# Tuning a minibinder against antibiotic biosynthesis monooxygenase

The target is a bacterial antibiotic biosynthesis monooxygenase, and the binder is a helical miniprotein of 68 residues.

Target sequence: MATMPATQKRPILYAKFTALPGQAETVQELLDDLARQVREEPGNILFITHRETEHADRFFVYEEYADAAAFEAHITASYGAKFNKALGPLIVEDNSQLTWLTRL

Starting binder: SPGVDYEKYMDLNPYQAYVLRYEKFKARRAAAGEGTDGLSEAEIAELVLEEFMVFYPEVQRRRRERAQ

In silico complex, binder last:
């Protein structure tokens, strides 16, 4: 690995969004469908979906990709575009809220 | 970033935002005479992602402020 680019860190992030009243099950169905497709991506390492135990309308998705090219393939996939378009009207936020992580 | 029109991103989802930043990345390199001919697809993805990881949180921050 001596020839790896200086920016070789594995992309790691979480996504959060909050379903509008009455929409949590619809959001979960969309997320379940997305998850099936994301987990088939050659470069997806982890895609772990959650609802908060005490706030079942709040979703948290932990994501990890092999490299930047893997993340690019993920974020530009047509099923992801479809998910994001469908998600917007169902949640409090404008869209899913992404936060990047650095593994310690 | 200098020259960034954040208003173009205020109604874009992450997919649309990434695609637009990718196109802007290529345009900036062409304007600087650098292009991408000497870069592999992996190297391009790394440069775009590094920029996106800085850029997109700022878009998210601006959206939250607008919503308040």
């Amino acid at each position: 690995m001596a020839t790896m680019p200086a920016t070789q860190k594995r992309p790691i992030l979480y996504a959060k969004f909050t379903a509008l009243p009455g929409q949590a099950e619809t959001v979960q169905e969309l997320l379940d469908d997305l998850a099936r497709q994301v987990r088939e991506e050659p470069g997806n390492i982890l895609f772990i979906t959650h609802r908060e135990t005490e706030h079942a309308d709040r979703f948290f998705v932990y994501e990890e990709y092999a490299d930047a090219a893997a993340f690019e393939a993920h974020i530009t996939a047509s099923y992801g575009a479809k998910f994001n378009k469908a998600l917007g009207p169902l949640i409090v936020e404008d869209n899913s809220q992404l936060t990047w992580l650095t593994r310690l | 970033s200098p020259g960034v029109d954040y208003e173009k991103y205020m109604d874009l989802n992450p997919y649309q935002a990434y695609v637009l930043r990718y196109e802007k990345f290529k345009a900036r390199r062409a304007a600087a005479g650098e292009g991408t001919d000497g870069l592999s697809e992996a190297e391009i993805a790394e440069l775009v992602l590094e920029e996106f990881m800085v850029f997109y949180p700022e878009v998210q921050r601006r959206r939250r402020e607008r919503a308040q």

The site on the target combines a helical surface, including A68, F71, E72, I75 and N84, with a loop and strand carrying D94, N95, L98 and W100. The binder meets it mainly through helices 2 and 3.

All structures and binding changes here are computed predictions, with nothing measured at the bench. Each design is made from the best one so far, the incumbent, and compared with it. Mutations always refer to the binder.

## 1. P14I + P57M

Replacing two prolines with P14I + P57M gives a predicted loss. P14, in helix 2, rests against the target's N95 and L98, while P57, in helix 3, only grazes the target's W100. The variant has no reliable bound structure, and either mutation could be responsible. The starting binder remains the incumbent.

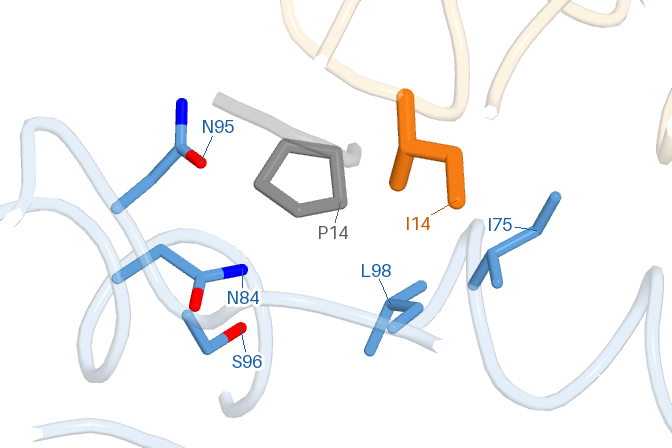
P14I, with the old side chain in gray, the new one in orange and target residues I75, N84, N95, S96 and L98 in blue. Dashes in these pictures mark polar contacts in a single prediction; the text counts only contacts that most of the models share.

## 2. Y15L

With Y15L, the modelled interface deteriorates sharply. The tyrosine, in helix 2, lies against the target's I75, T76 and A81, but the leucine variant cannot be placed with confidence. Leucine offers a branched hydrocarbon and no hydroxyl, so hydrophobicity alone seems insufficient here.

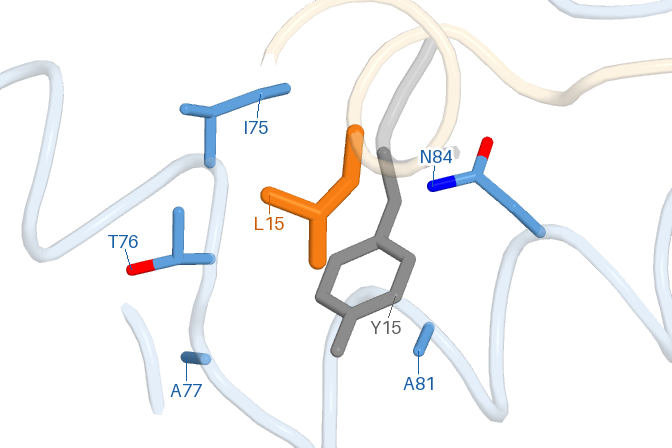
Y15L, overlaid on the earlier pose, near target residues I75, T76, A81 and N84.

## 3. Y15S

Y15S is predicted to bind much more tightly. In place of tyrosine's packing against the target's I75, T76 and A81, serine hydrogen bonds to the target's N84 and I75 backbone. A hydroxyl held close to the binder's helix probably reaches these partners better than one at the end of a ring, and leucine's side chain cannot bond to them at all. This design becomes the incumbent.

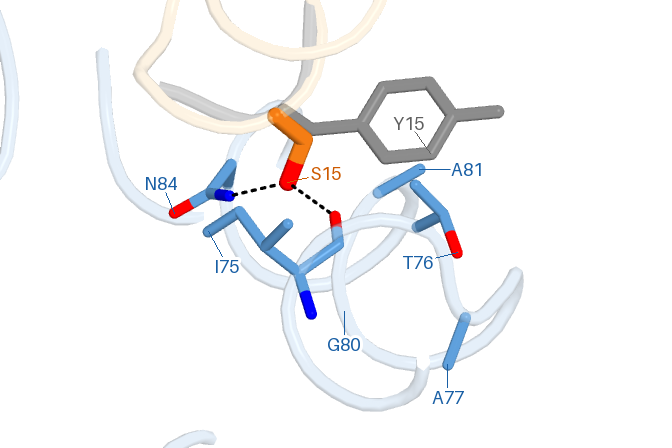
Y15S among target residues I75, T76, A81 and N84.

## 4. P14I

On its own, P14I brings a large predicted loss. Proline's fit against the target's N95 and L98 gives way to an uncertain binding mode. Proline restricts the backbone and often suits the start of a helix, so its shape may matter more than the extra nonpolar surface of isoleucine.

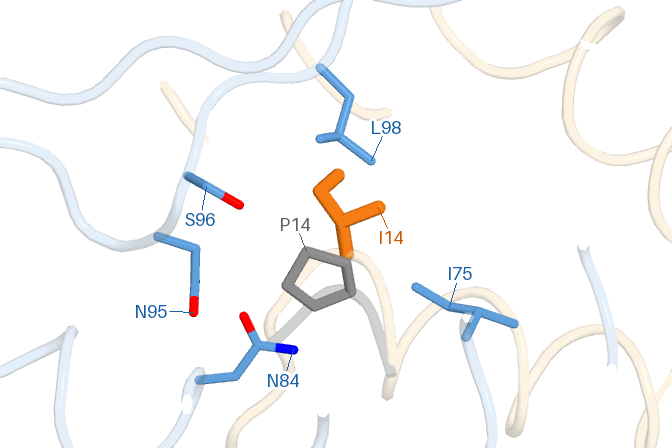
P14I, overlaid on the earlier pose, near target residues N95, S96 and L98.

## 5. L49H + M53W

The modelled interface deteriorates badly with L49H + M53W, both in helix 3. L49 nestles among the target's P11, A68, F71 and W100, and M53 leans on that same tryptophan. No dependable complex emerges for the variant. Histidine may be too polar for this patch, or the new tryptophan too bulky, but their effects cannot be separated.

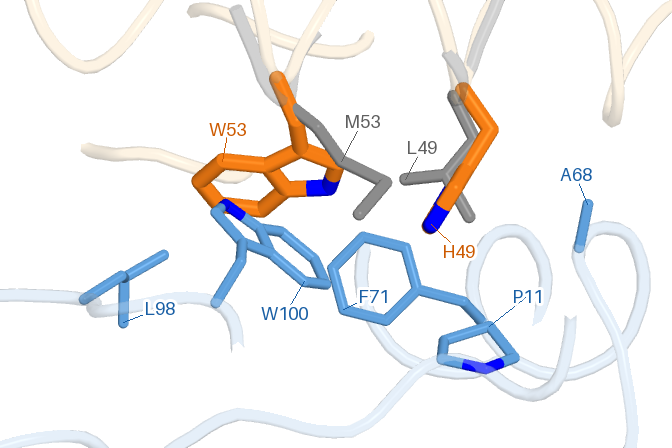
L49H + M53W, overlaid on the earlier pose, with target residues P11, A68, F71, L98 and W100.

## 6. L20K + A45L

L20K + A45L is predicted to bind far more weakly. L20, in helix 2, has no consistent contact with the target, whereas A45, in helix 3, sits against the target's A68 and A69. Leucine might crowd this close meeting of alanines, although the variant's placement is uncertain and the lysine could also disturb the binder's fold.

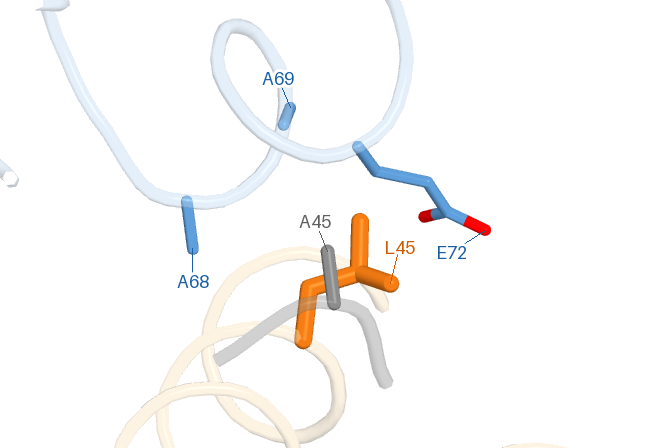
A45L beside target residues A68, A69 and E72.

## 7. E46M

A large predicted loss follows from E46M. The glutamate, in helix 3, touches the target's A68, and methionine leaves the binder without a clear docking position. That modest original contact does not explain so large an effect.

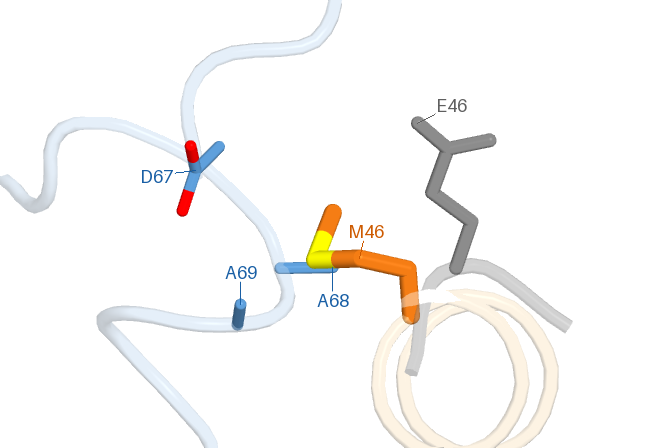
E46M, overlaid on the earlier pose, near target residues D67, A68 and A69.

## 8. M53K

M53K leaves predicted binding about the same. Lysine lies against the target's W100 as methionine does, plausibly because its long carbon chain can cover the ring. Elsewhere, the salt bridge from binder R66 to target D94 disappears. The incumbent keeps M53.

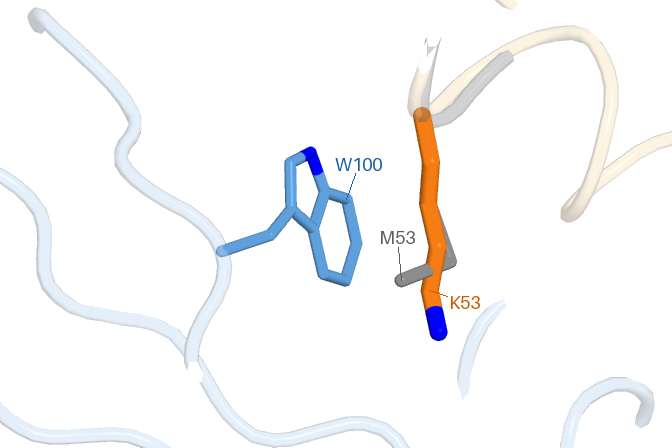
M53K beside the target's W100.

## 9. M53R + R63V

With M53R + R63V, the design is predicted to bind much more weakly. In the incumbent, these helix 3 residues meet the target's W100 and D94, respectively; their replacements' contacts cannot be assigned reliably. Valine removes a long, positive side chain beside an acidic one, a plausible cost, but arginine at position 53 may also contribute.

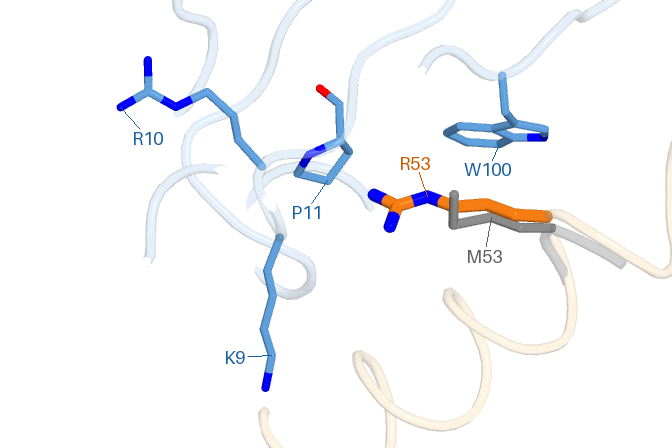
M53R, overlaid on the earlier pose, with target residues K9, R10, P11 and W100.

## 10. E46F

E46F makes the modelled interface deteriorate steeply. Glutamate's contact with the target's A68 is replaced by no trustworthy arrangement. Taken with the methionine result, this suggests that position 46 prefers a polar side chain despite its nonpolar neighbour.

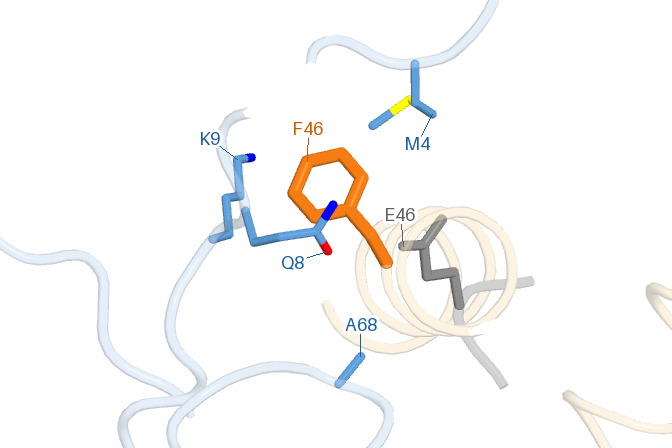
E46F with target residues M4, Q8, K9 and A68.

## 11. Y18F + E46Y

Combining Y18F + E46Y produces a large predicted loss. Y18, in helix 2, spreads across the target's F71, E72, I75 and T76, while E46 adjoins the target's A68. The variant lacks a well-defined pose. Another aromatic ring at position 46 could account for the result, so the cost of removing Y18's hydroxyl is unclear.

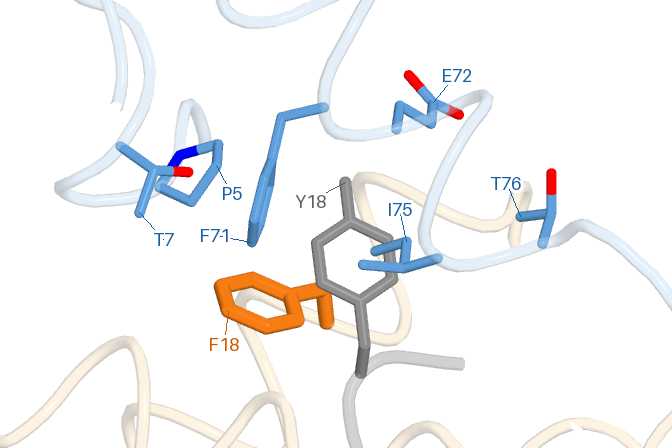
Y18F with target residues including F71, E72, I75 and T76.

## 12. Y18K

Y18K is predicted to bind far more weakly. The tyrosine provides a broad face for the target's F71, E72, I75 and T76, and with lysine there is no convincing bound model. A thin, flexible chain probably cannot replace that surface, even with a charge complementary to the target's E72.

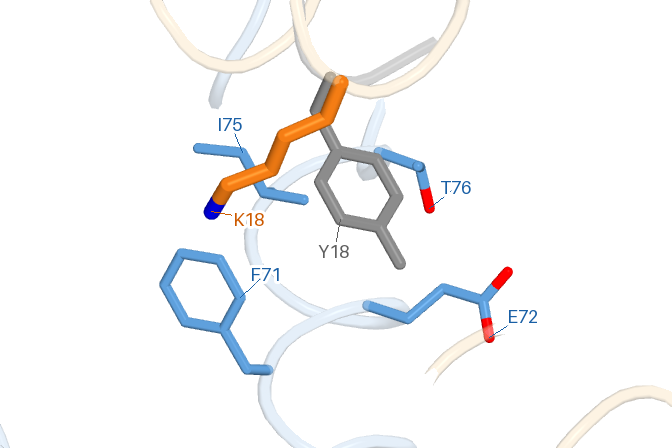
Y18K, overlaid on the earlier pose, beside target residues F71, E72, I75 and T76.

## 13. Y18F + V59L

For Y18F + V59L, the result is a heavy predicted loss. Phenylalanine retains the ring that Y18 lays on the target's helical surface, and V59, in helix 3, has no lasting target contact, yet the variant's position is unresolved. The missing hydroxyl is a reasonable suspect, though neither design containing Y18F isolates it.

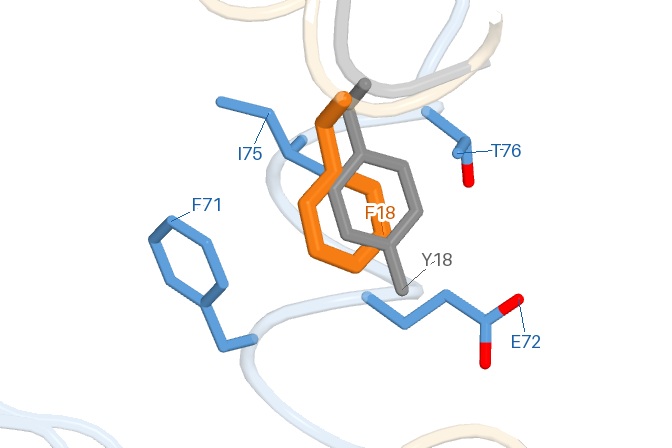
Y18F beside target residues F71, E72, I75 and T76.

## 14. P14L

The modelled interface deteriorates greatly with P14L. Proline tucks against the target's N95 and L98, whereas leucine yields no secure placement. Both leucine and isoleucine fare poorly here, supporting the idea that proline's compact ring or backbone constraint matters.

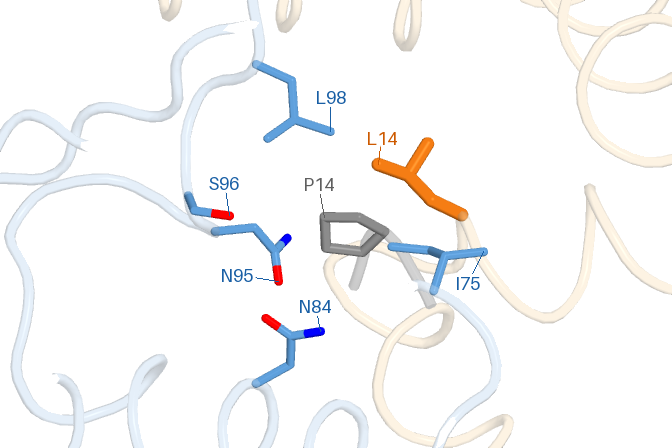
P14L, overlaid on the earlier pose, near target residues N95, S96 and L98.

## 15. Y22K

Y22K gives a predicted gain. The tyrosine, in helix 2, rests against the target's E72; lysine keeps that contact and adds a salt bridge, a likely source of the improvement.

Other contacts shift too. Binder Y18 gains a hydrogen bond to target E72, binder F52 reaches target F71, and binder R63 trades packing for a salt bridge with target D94. Binder L12 loses its backbone hydrogen bond to target N95, and binder Q60 stops packing against target L98. The incumbent now carries Y15S + Y22K.

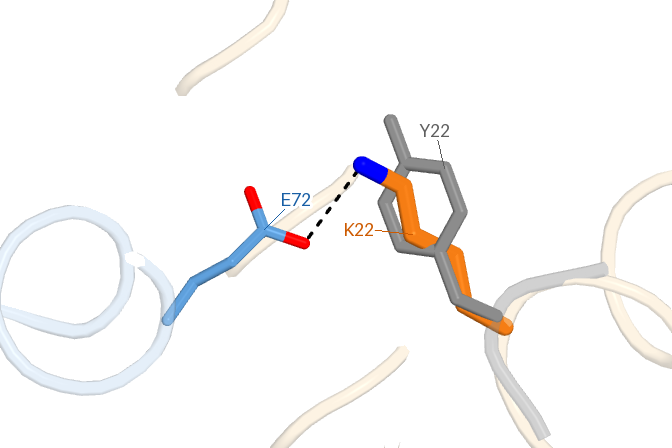
Y22K beside the target's E72.

## 16. L49Y

Predicted binding is essentially unchanged by L49Y. Tyrosine keeps leucine's contacts with the target's P11, A68, F71 and W100 and adds a hydrogen bond to that tryptophan. Binder Y56 and P57 also settle against it, and binder Q60 against target L98. The patch appears to have room for a ring, but the added contacts bring no clear benefit, so L49 stays.

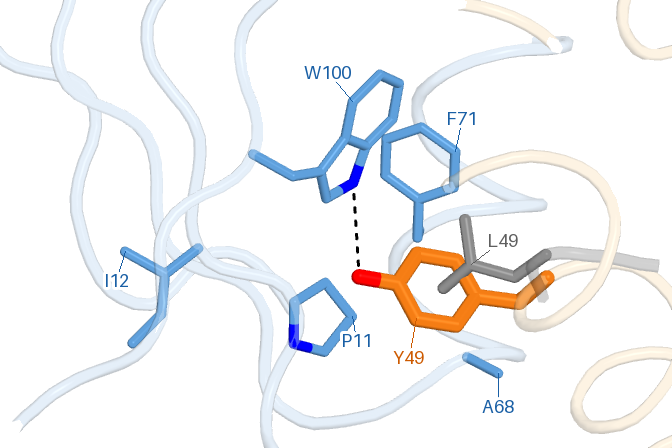
L49Y among target residues P11, I12, A68, F71 and W100.

## 17. E46Q

With E46Q, the modelled interface holds steady. Glutamine touches the target's A68 just as glutamate does. Set against the methionine and phenylalanine results on the earlier incumbent, this suggests that polarity and shape count for more than negative charge. The mutation is not carried forward.

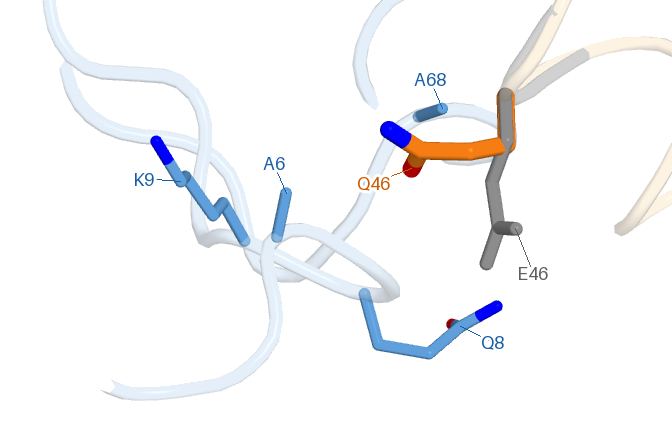
E46Q with target residues A6, Q8, K9 and A68.

## 18. Y56M + R63Q

Y56M + R63Q, both in helix 3, is predicted to bind more tightly. Y56 lies against the target's L98, while methionine makes no persistent target contact. Glutamine gives up R63's salt bridge with target D94, but stays against that residue and hydrogen bonds to target N95.

Binder L12 also recovers its backbone hydrogen bond to target N95, and binder Q60 gains hydrogen bonds to the target's N95 and S96 backbone. This network may outweigh the lost contacts, although neither mutation can be credited alone. Both are kept.

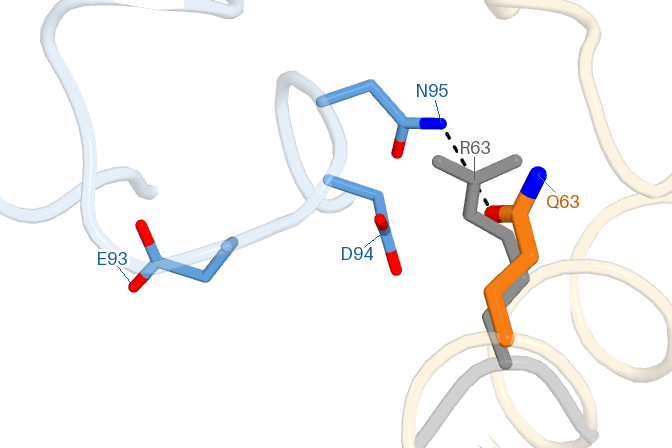
R63Q beside target residues E93, D94 and N95.

## What this target wants from a binder

The best design overall is design 18, carrying Y15S + Y22K + Y56M + R63Q. Its interface is modelled with confidence, and it is predicted to bind much more tightly than the starting binder.

Final binder: SPGVDYEKYMDLNPSQAYVLRKEKFKARRAAAGEGTDGLSEAEIAELVLEEFMVFMPEVQRRQRERAQ

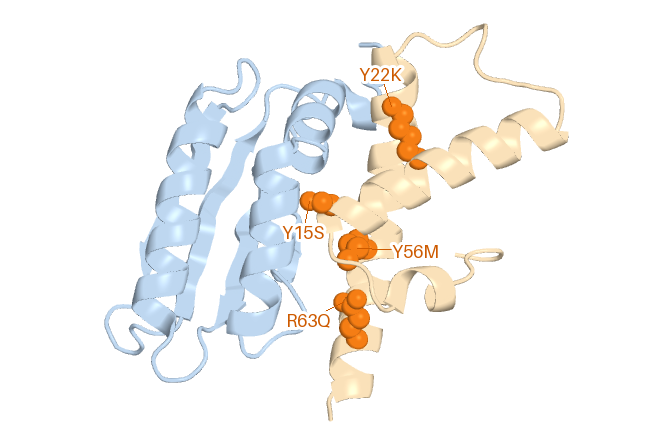
The final complex, with the target in pale blue, the binder in pale orange and side chains that differ from the start as orange spheres.

On binder helix 2, the predictions favor proline at position 14 against the target's N95 and L98, and a small hydrogen-bonding serine at 15 for the target's N84 and I75 backbone. They also favor tyrosine at 18 across the target's helical surface, and lysine at 22 to pair with target E72.

On helix 3, the favored design has a small alanine at 45 and a polar glutamate at 46, where glutamine does about as well. Binder L49, F52 and M53 cover the nonpolar patch around target F71, L98 and W100, with tyrosine tolerated at 49 and lysine at 53. Farther along, the contacts turn polar: binder Q60 and Q63 hydrogen bond to target N95, binder R64 to target Q97, and binder R66 forms a salt bridge with target D94.

The predictions argue against leucine or isoleucine at 14, leucine at 15, lysine at 18 and hydrophobic side chains at 46. Phenylalanine at 18, extra bulk at 45 and histidine at 49 are also suspect, though they appear only in paired mutations. Overall, the predictions favor preserving the nonpolar centre of the interface and matching the target's polar groups around it.